The binder covered a mostly helical surface on a recombinase family protein from Lysobacter. Along one target helix, valines and threonines formed a largely nonpolar strip bordered by charged and polar side chains, and neighbouring loops contributed a leucine and a glutamate.

Target sequence: MTTPLRIAVYCQTSVASPDHITVQRVTLVETLNQCCDVTPILSIYIDDGYCAHSQNRPGLQRLLQAAEARQIDCIAVLGRQHLSAKACDYEELMRVLEQKYRVSIMECEQAPVRIVRGAA

The starting design was a 63-residue minibinder that laid its first and third helices against this surface.

Starting sequence: NSKAERKLFKKEVRIAIRVISKEQDMSKKDRRKLTRAGKRAIKSASPEHKKEFFSQLLKIWRQ

Structure prediction before any mutation:
């Protein structure tokens, strides 16, 4: 409760656009700073111009390395579509994150902000 | 906030309005409303005005 959440902010576009990345980042950062009781520690991960089903997503790869190293508590995205193109792929990713790394996902475009956890 | 942080935030708000306006079918009324909320958020930097702006932005983005 008194310890700030360490949140990995993930921004992704399928067609490269620095302006769209900027909009995602600012929206996420401002939303997260207002929805947490204690100001969170934010780290930014970007895949500009990588399809959400691509195996080569270097920003996501670095994010998963940080999760494995126990450096983050949550991943924040505008919506699940930025992490995976398919629901089944998203559910697999969510299971790995929760079970192996104890990382939750925040889908910030949902109202209210939705925290998605695996087997609760 | 530092002077540099406010200048960056102003630029980022202007980018957000431009992106949404180009990619969404916005009425003239909705565009004016979003722009006004953006100006208030830049000027005051208050949490309430920032929340209003980004809430409107997300709503338009999702339509």
């Amino acid at each position: 409760m008194t310890t700030p959440l360490r949140i990995a902010v993930y921004c992704q576009t399928s067609v490269a656009s620095p302006d769209h990345i900027t909009v995602q980042r600012v929206t996420l950062v401002e939303t997260l700073n207002q929805c947490c009781d204690v100001t969170p520690i934010l780290s930014i991960y970007i895949d500009d111009g990588y399809c959400a089903h691509s195996q080569n997503r270097p920003g996501l790869q670095r994010l998963l390395q940080a999760a494995e190293a126990r450096q983050i508590d949550c991943i924040a995205v505008l919506g699940r579509q930025h992490l995976s193109a398919k629901a089944c792929d998203y559910e697999e990713l969510m299971r790995v994150l929760e079970q192996k790394y104890r990382v939750s996902i925040m889908e910030c475009e949902q109202a209210p902000v939705r925290i998605v956890r695996g087997a609760a | 906030n530092s002077k540099a942080e406010r200048k960056l935030f102003k630029k980022e708000v202007r980018i957000a309005i431009r992106v949404i306006s180009k990619e969404q079918d916005m009425s003239k009324k909705d565009r004016r409303k979003l722009t006004r909320a953006g100006k208030r958020a830049i000027k005051s930097a208050s949490p309430e005005h920032k929340k209003e702006f980004f809430s409107q932005l997300l709503k338009i983005w999702r339509q």

All structures were computed, so every effect on binding described here is a prediction and not a measurement. Each candidate was made from the best design up to that point, called the template. Substitutions always refer to the binder, and target residues are labelled as such.

## Candidate 1

R18T, F54Y, L58S and R62L were combined. R18 had formed a salt bridge with target D19. On helix 3, F54 had rested on target V26, T27 and E30, L58 on target T27 and E109, and R62 on target E109. The candidate came out far behind in the prediction. It could not be placed reliably on the target, and no single substitution could be blamed.

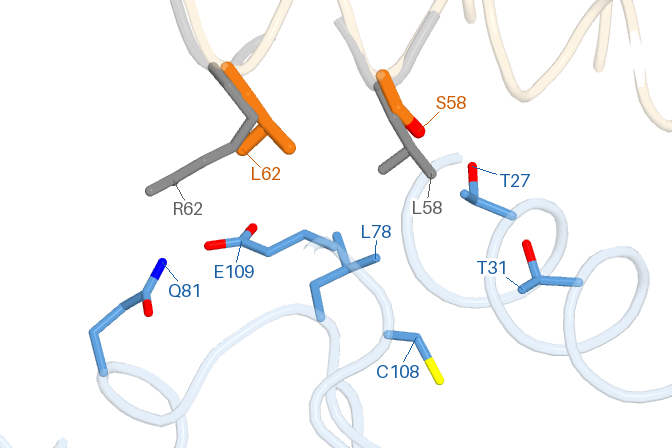
R62L and L58S overlaid on the template's pose near target T27, L78 and E109, with old side chains gray, new ones orange and target residues blue. Dashes in these pictures mark polar contacts in a single prediction; the text goes by what most predictions agree on, which may be fewer bonds.

## Candidate 2

This candidate carried I15H, R18H, K51S and W61R. I15 had touched target D19 and T22, R18 had paired with target D19, K51 had met target Q34, and W61 had covered target V23 and L78. The set was predicted to destabilize the complex greatly. No dependable binding mode emerged, and with both contacting helices altered, the individual effects were inseparable.

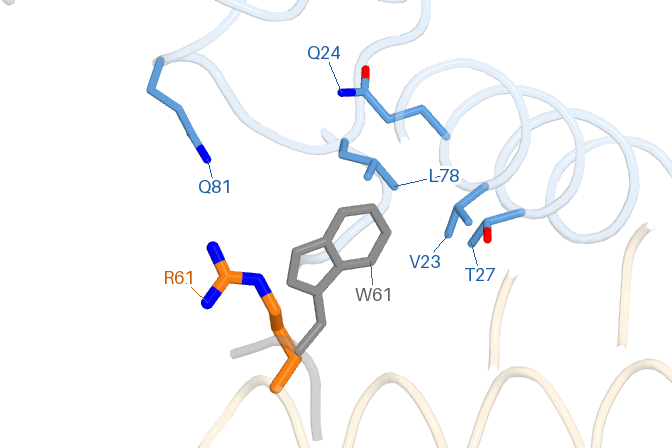
W61R overlaid on the template's pose, beside target V23, T27 and L78.

## Candidate 3

V19T, E23Q, K51M and L58Y were made together. V19 had sat among target D19, H20 and V23, E23 had hydrogen-bonded to target H20, K51 had touched target Q34, and L58 had contacted target T27 and E109. In the prediction the candidate fell far behind, and its position was uncertain. Added polarity at 19 or bulk at 58 may have disturbed packing, but neither was tested alone.

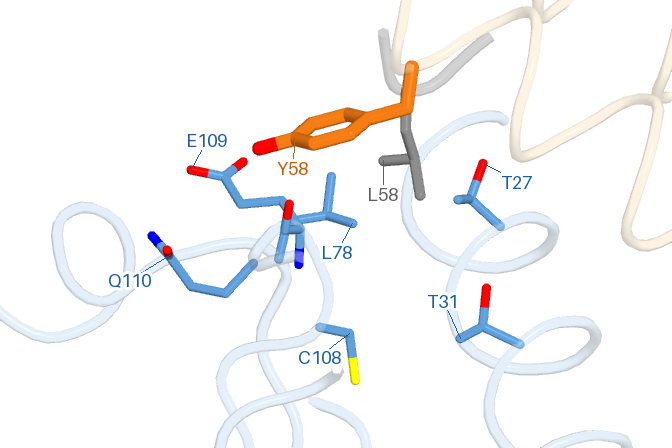
L58Y superimposed on the template's pose, near target T27, T31 and E109.

## Candidate 4

F54R replaced the helix 3 phenylalanine that had lain across target V26, T27 and E30. A large destabilization was predicted, and the binder had no well-defined placement. A flexible, charged side chain was probably a poor substitute for a flat nonpolar ring on this patch, even with an acidic target residue close by.

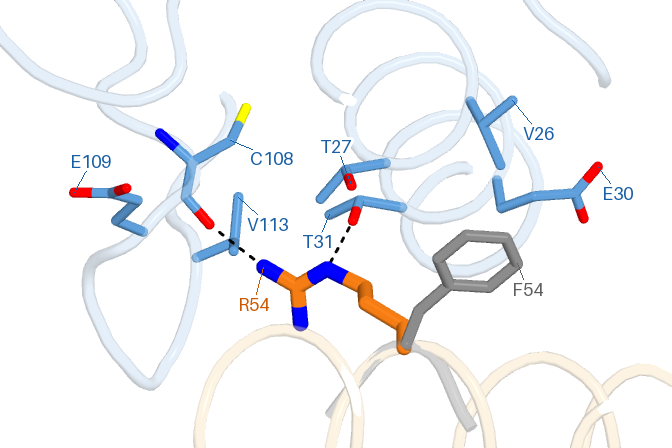
F54R with target V26, T27, E30 and E109.

## Candidate 5

E23L changed a helix 1 glutamate that had both leaned on target H20 and hydrogen-bonded to it. The candidate came out behind in the prediction. Leucine still touched the histidine, but its side chain cannot form hydrogen bonds, which suggested that the polar interaction was worth more than contact alone.

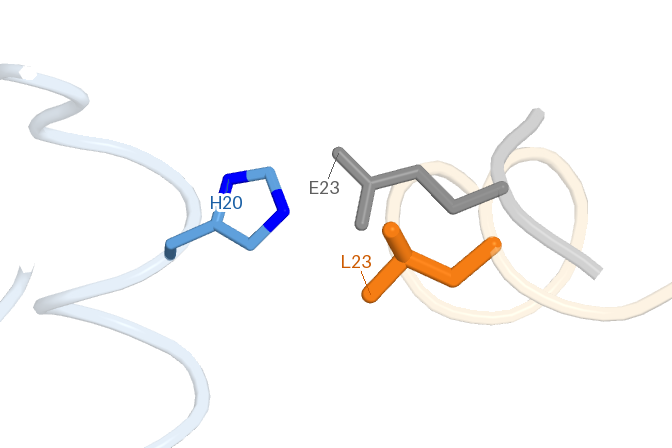
E23L beside target H20.

## Candidate 6

W61V shortened the helix 3 residue that had reached target V23 and L78. This was predicted to destabilize the complex. Valine made no lasting target contact. Binder R62 gained a hydrogen bond to the backbone of target C108, but binder A16 lost target V23 and binder P47 lost its backbone hydrogen bond to target Q34. Valine was probably too short to reach the target from this position.

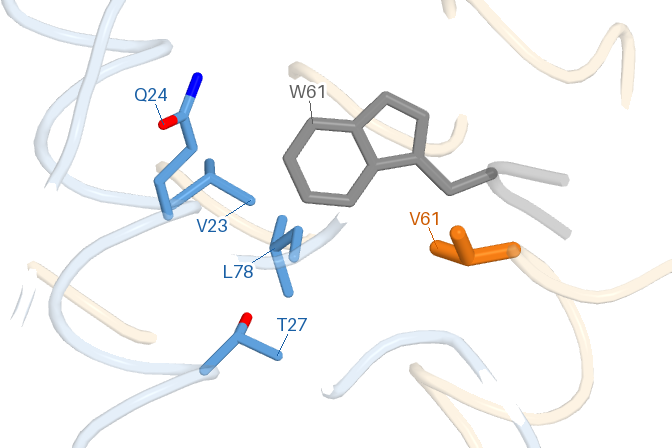
W61V with target V23, Q24, T27 and L78.

## Candidate 7

K50N exchanged the helix 3 lysine that had formed a salt bridge with target E30. The prediction placed the candidate behind the template. Asparagine only grazed target E30 and Q34, so the likely cost was the ion pair that a shorter, neutral side chain could not make.

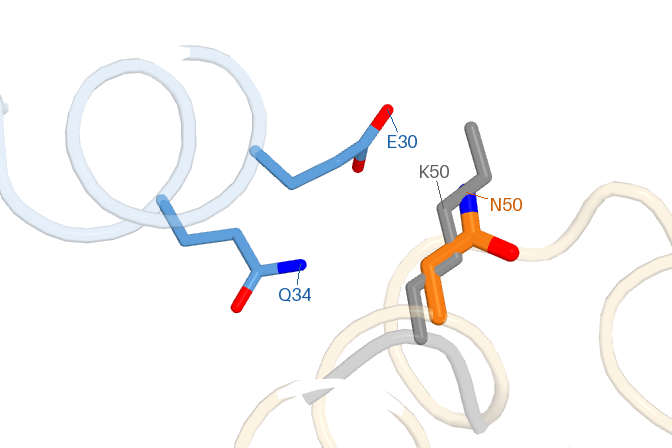
K50N near target E30 and Q34.

## Candidate 8

E12R reversed the charge of a helix 1 residue that had lain against target T22 and V26 and formed a salt bridge with target R25. The substitution was predicted to destabilize the complex severely. No trustworthy arrangement was found, plausibly because two arginines would repel where opposite charges had paired.

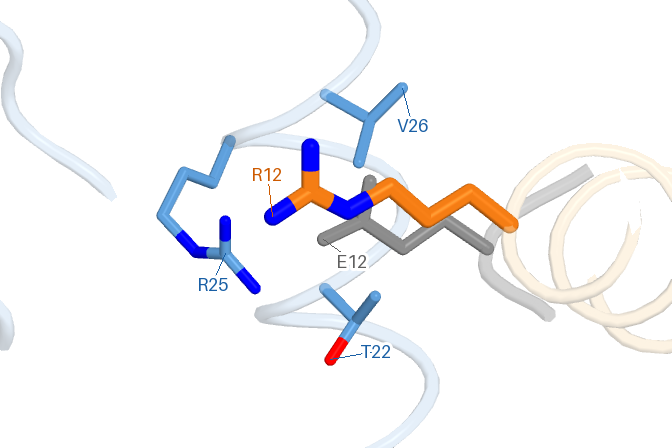
E12R with target T22, R25 and V26.

## Candidate 9

A16G removed the helix 1 methyl group that had touched target V23. The candidate came out far behind in the prediction. Glycine scarcely reached that valine, and binder E12 lost its contact with target T22. Reduced packing and the low helix propensity of glycine may together explain so large an effect from so small a change.

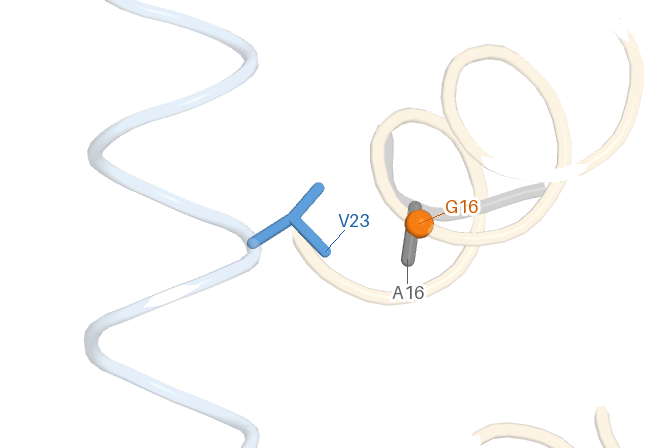
A16G opposite target V23.

## Candidate 10

F9A, E23D, K50Y and L57F were combined. F9 had touched target E30, E23 had hydrogen-bonded to target H20, K50 had paired with target E30, and L57 had just brushed target V23 and T27. Together they were predicted to destabilize the complex. F57 settled against target V23, but A9, D23 and Y50 held no steady contacts. Binder E12, A16 and P47 also lost target T22, V23 and Q34, respectively. These scattered losses presumably outweighed the new packing.

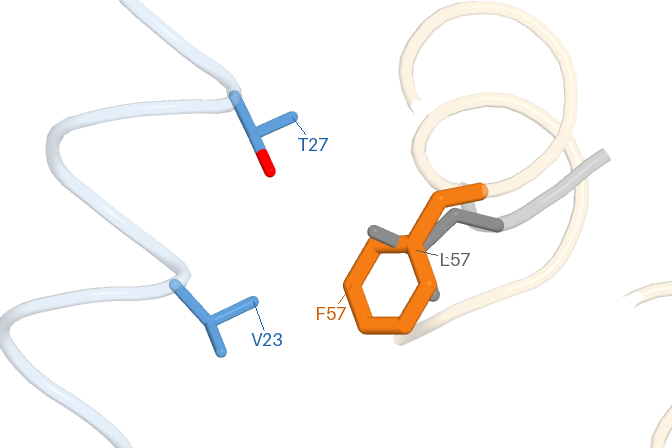
L57F beside target V23 and T27.

## Candidate 11

The substitutions were E12H, I15V, E23I and K50E. E12 and K50 had formed salt bridges with target R25 and E30, respectively, while I15 had met target D19 and T22, and E23 had bonded to target H20. The candidate finished far behind in the prediction and was docked differently. H12 lay against target L78 and H82, hydrogen-bonding to the latter, V15 met target E109, I23 met target E30, and E50 had no regular partner. Loss of the charge pairs may have helped dislodge the original pose.

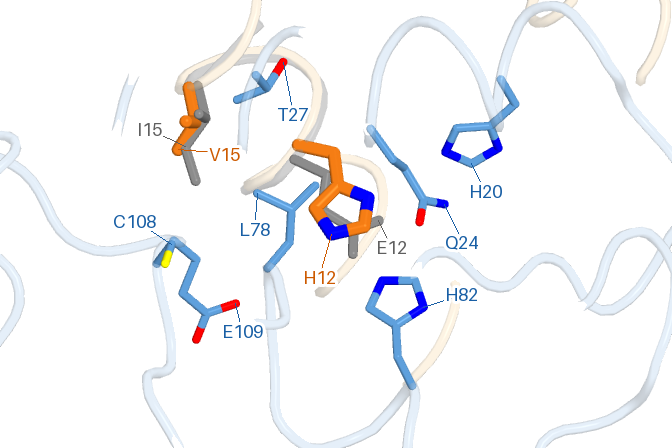
E12H and I15V near target L78, H82 and E109, with the old binder overlaid on the new pose.

## Candidate 12

F54L put an aliphatic side chain in place of the ring that had covered target V26, T27 and E30. It was predicted to destabilize the complex greatly, and the binding geometry was unresolved. Hydrophobicity alone was apparently insufficient, perhaps because leucine lacks the broad, flat face of phenylalanine.

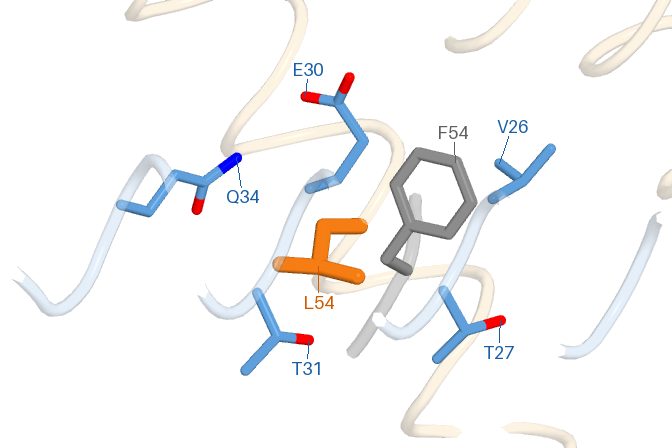
F54L with target V26, T27, E30 and Q34.

## Candidate 13

F9K, E12A, I15L and R18Y all fell on helix 1. F9 had touched target E30, and I15 target D19 and T22, while E12 and R18 had paired with target R25 and D19, respectively. The prediction left this candidate far behind, without a credible pose. Removal of the helix's salt bridges was a plausible cause, although the other substitutions may have contributed.

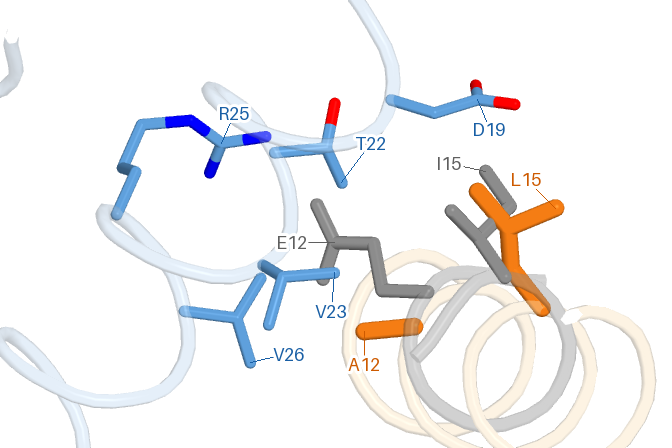
I15L and E12A overlaid on the template's pose, near target D19, T22, R25 and V26.

## Candidate 14

F54Y, now tested alone, added a hydroxyl to the ring lying on target V26, T27 and E30. A large destabilization was predicted, and the binder could not be positioned with confidence. The site may lack either room or a hydrogen-bond partner for the hydroxyl. Together with the arginine and leucine results, this pointed to a close fit around phenylalanine.

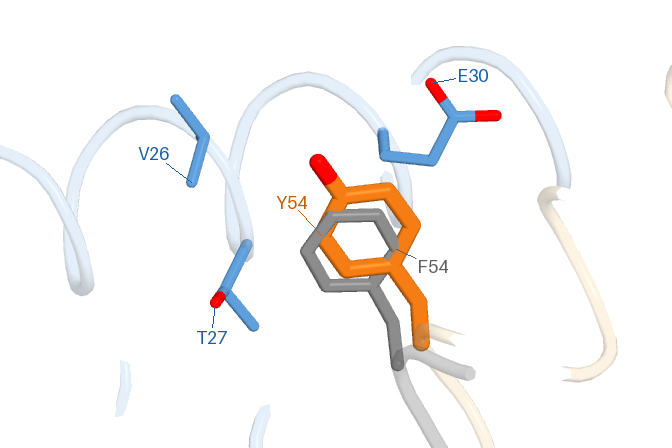
F54Y against target V26, T27 and E30.

## Candidate 15

P47A replaced a helix 3 proline whose backbone had hydrogen-bonded to target Q34. The candidate came out about level in the prediction, and the starting design remained the template. Alanine made the same bond, consistent with a main-chain interaction that depended little on the side chain.

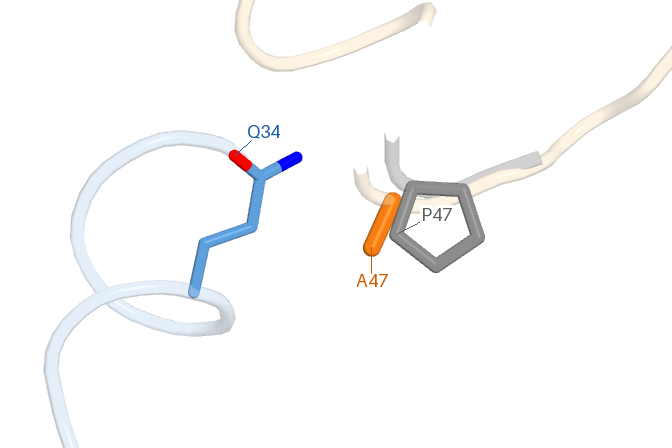
P47A beside target Q34.

## Candidate 16

Q24K altered a binder loop residue that had made no persistent contact with the target. It was predicted to stabilize the complex and was carried into a new template. The lysine likewise had no steady partner, and binder W61 lost its contact with target V23, so the contacts did not explain the gain.

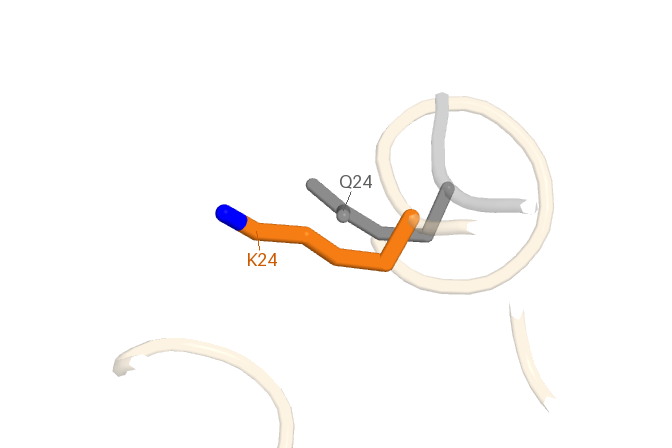
Q24K, with no target residue close enough to be drawn.

## Candidate 17

E12D shortened the acidic side chain that had touched target T22 and V26 and paired with target R25. Predicted stability was essentially unchanged, and the template kept E12. Aspartate preserved all these interactions. Set beside E12R, this suggested that negative charge mattered more here than exact length.

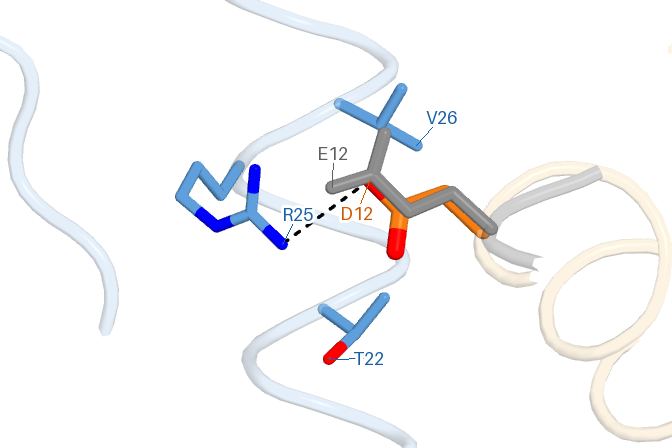
E12D with target T22, R25 and V26.

## Candidate 18

A16I, E23D, R31Y and A45G were introduced together. A16 had touched target V23 and E23 had hydrogen-bonded to target H20, whereas R31 in helix 2 and A45 in a loop had no regular target contacts. The candidate came out ahead in the prediction and became the template, with all four substitutions retained.

I16 spanned target V23 and V26, and D23 kept the bond to target H20, unlike in candidate 10. Y31 and G45 stayed out of the interface. Binder L57 gained target T27 and binder W61 regained target V23, while binder F9 and P47 lost target E30 and Q34, respectively. Fuller coverage of the valines by isoleucine would fit the earlier glycine result, but A16I was not isolated and could not be credited alone.

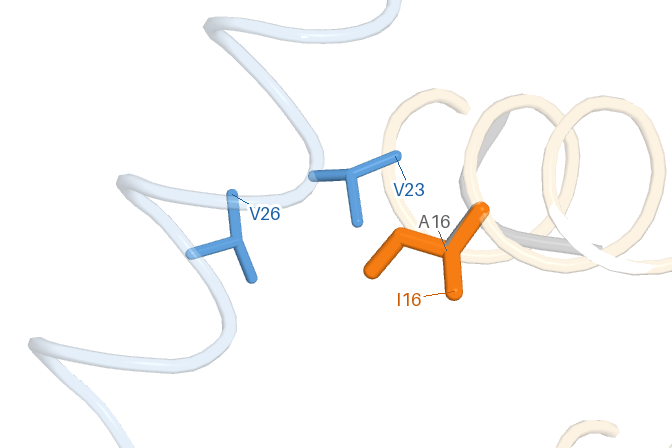
A16I against target V23 and V26.

## Candidate 19

W61R was made alone, replacing a tryptophan that in this template had rested on target V23, L78 and E109. The substitution was predicted to stabilize the complex and was kept. Arginine gave up the valine and leucine contacts but lay along target E109 and formed a salt bridge with it. Unlike the valine tried earlier, it probably had the reach and charge to compensate for the lost ring. The same substitution had been part of candidate 2, showing that a poor prediction for a group need not apply to each member in another background.

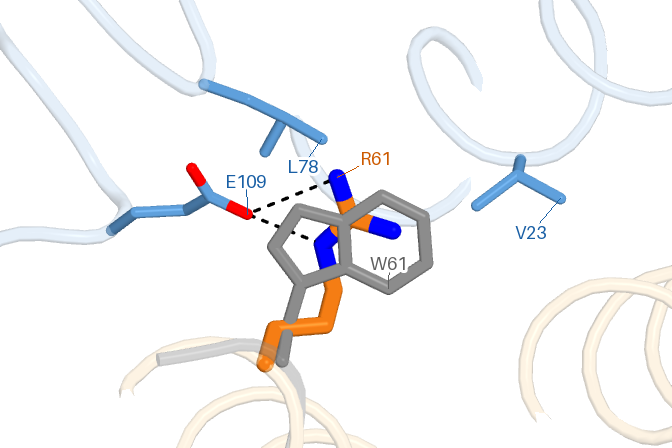
W61R with target V23, L78 and E109.

## The resulting design and the target's preferences

Candidate 19 was the best design overall and came out far ahead of the starting design in the prediction. It carried A16I, E23D, Q24K, R31Y, A45G and W61R.

Final sequence: NSKAERKLFKKEVRIIIRVISKDKDMSKKDYRKLTRAGKRAIKSGSPEHKKEFFSQLLKIRRQ

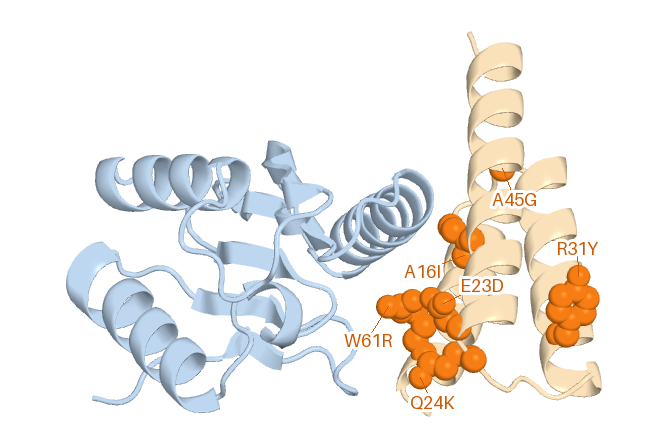
The whole final complex, with the target pale blue, the binder pale orange and side chains that differ from the start as orange spheres.

The predictions favored a nonpolar centre laid over the target helix. Its most exacting position was binder F54, on target V26, T27 and E30, where arginine, leucine and tyrosine were each strongly disfavored. In the final model, aliphatic binder residues completed this centre: I15 on target D19 and T22, I16 on target V23 and V26, V19 on target D19, H20 and V23, and L57 and L58 on target T27. Of these aliphatic positions, only 16 was varied alone, so the evidence for the others was less direct.

Around that centre, the predictions favored complementary polar groups: an acid of either length at binder position 12 for target R25, a hydrogen-bonding side chain at 23 for target H20, and arginine at 61 for target E109. Binder R18 kept its salt bridge with target D19, and binder R62 hydrogen-bonded to the backbone of target C108, E109 and Q110, although neither was tested singly. Lysine was preferred to asparagine at 50 in the starting design, but its salt bridge was not among the final contacts. Lysine was also favored at 24, for no evident structural reason.

The changes to avoid, according to the predictions, were replacing the phenylalanine at binder position 54, placing a positive charge at 12, reducing 16 to glycine, making 23 purely nonpolar, and shortening 61 so that it no longer reached the target.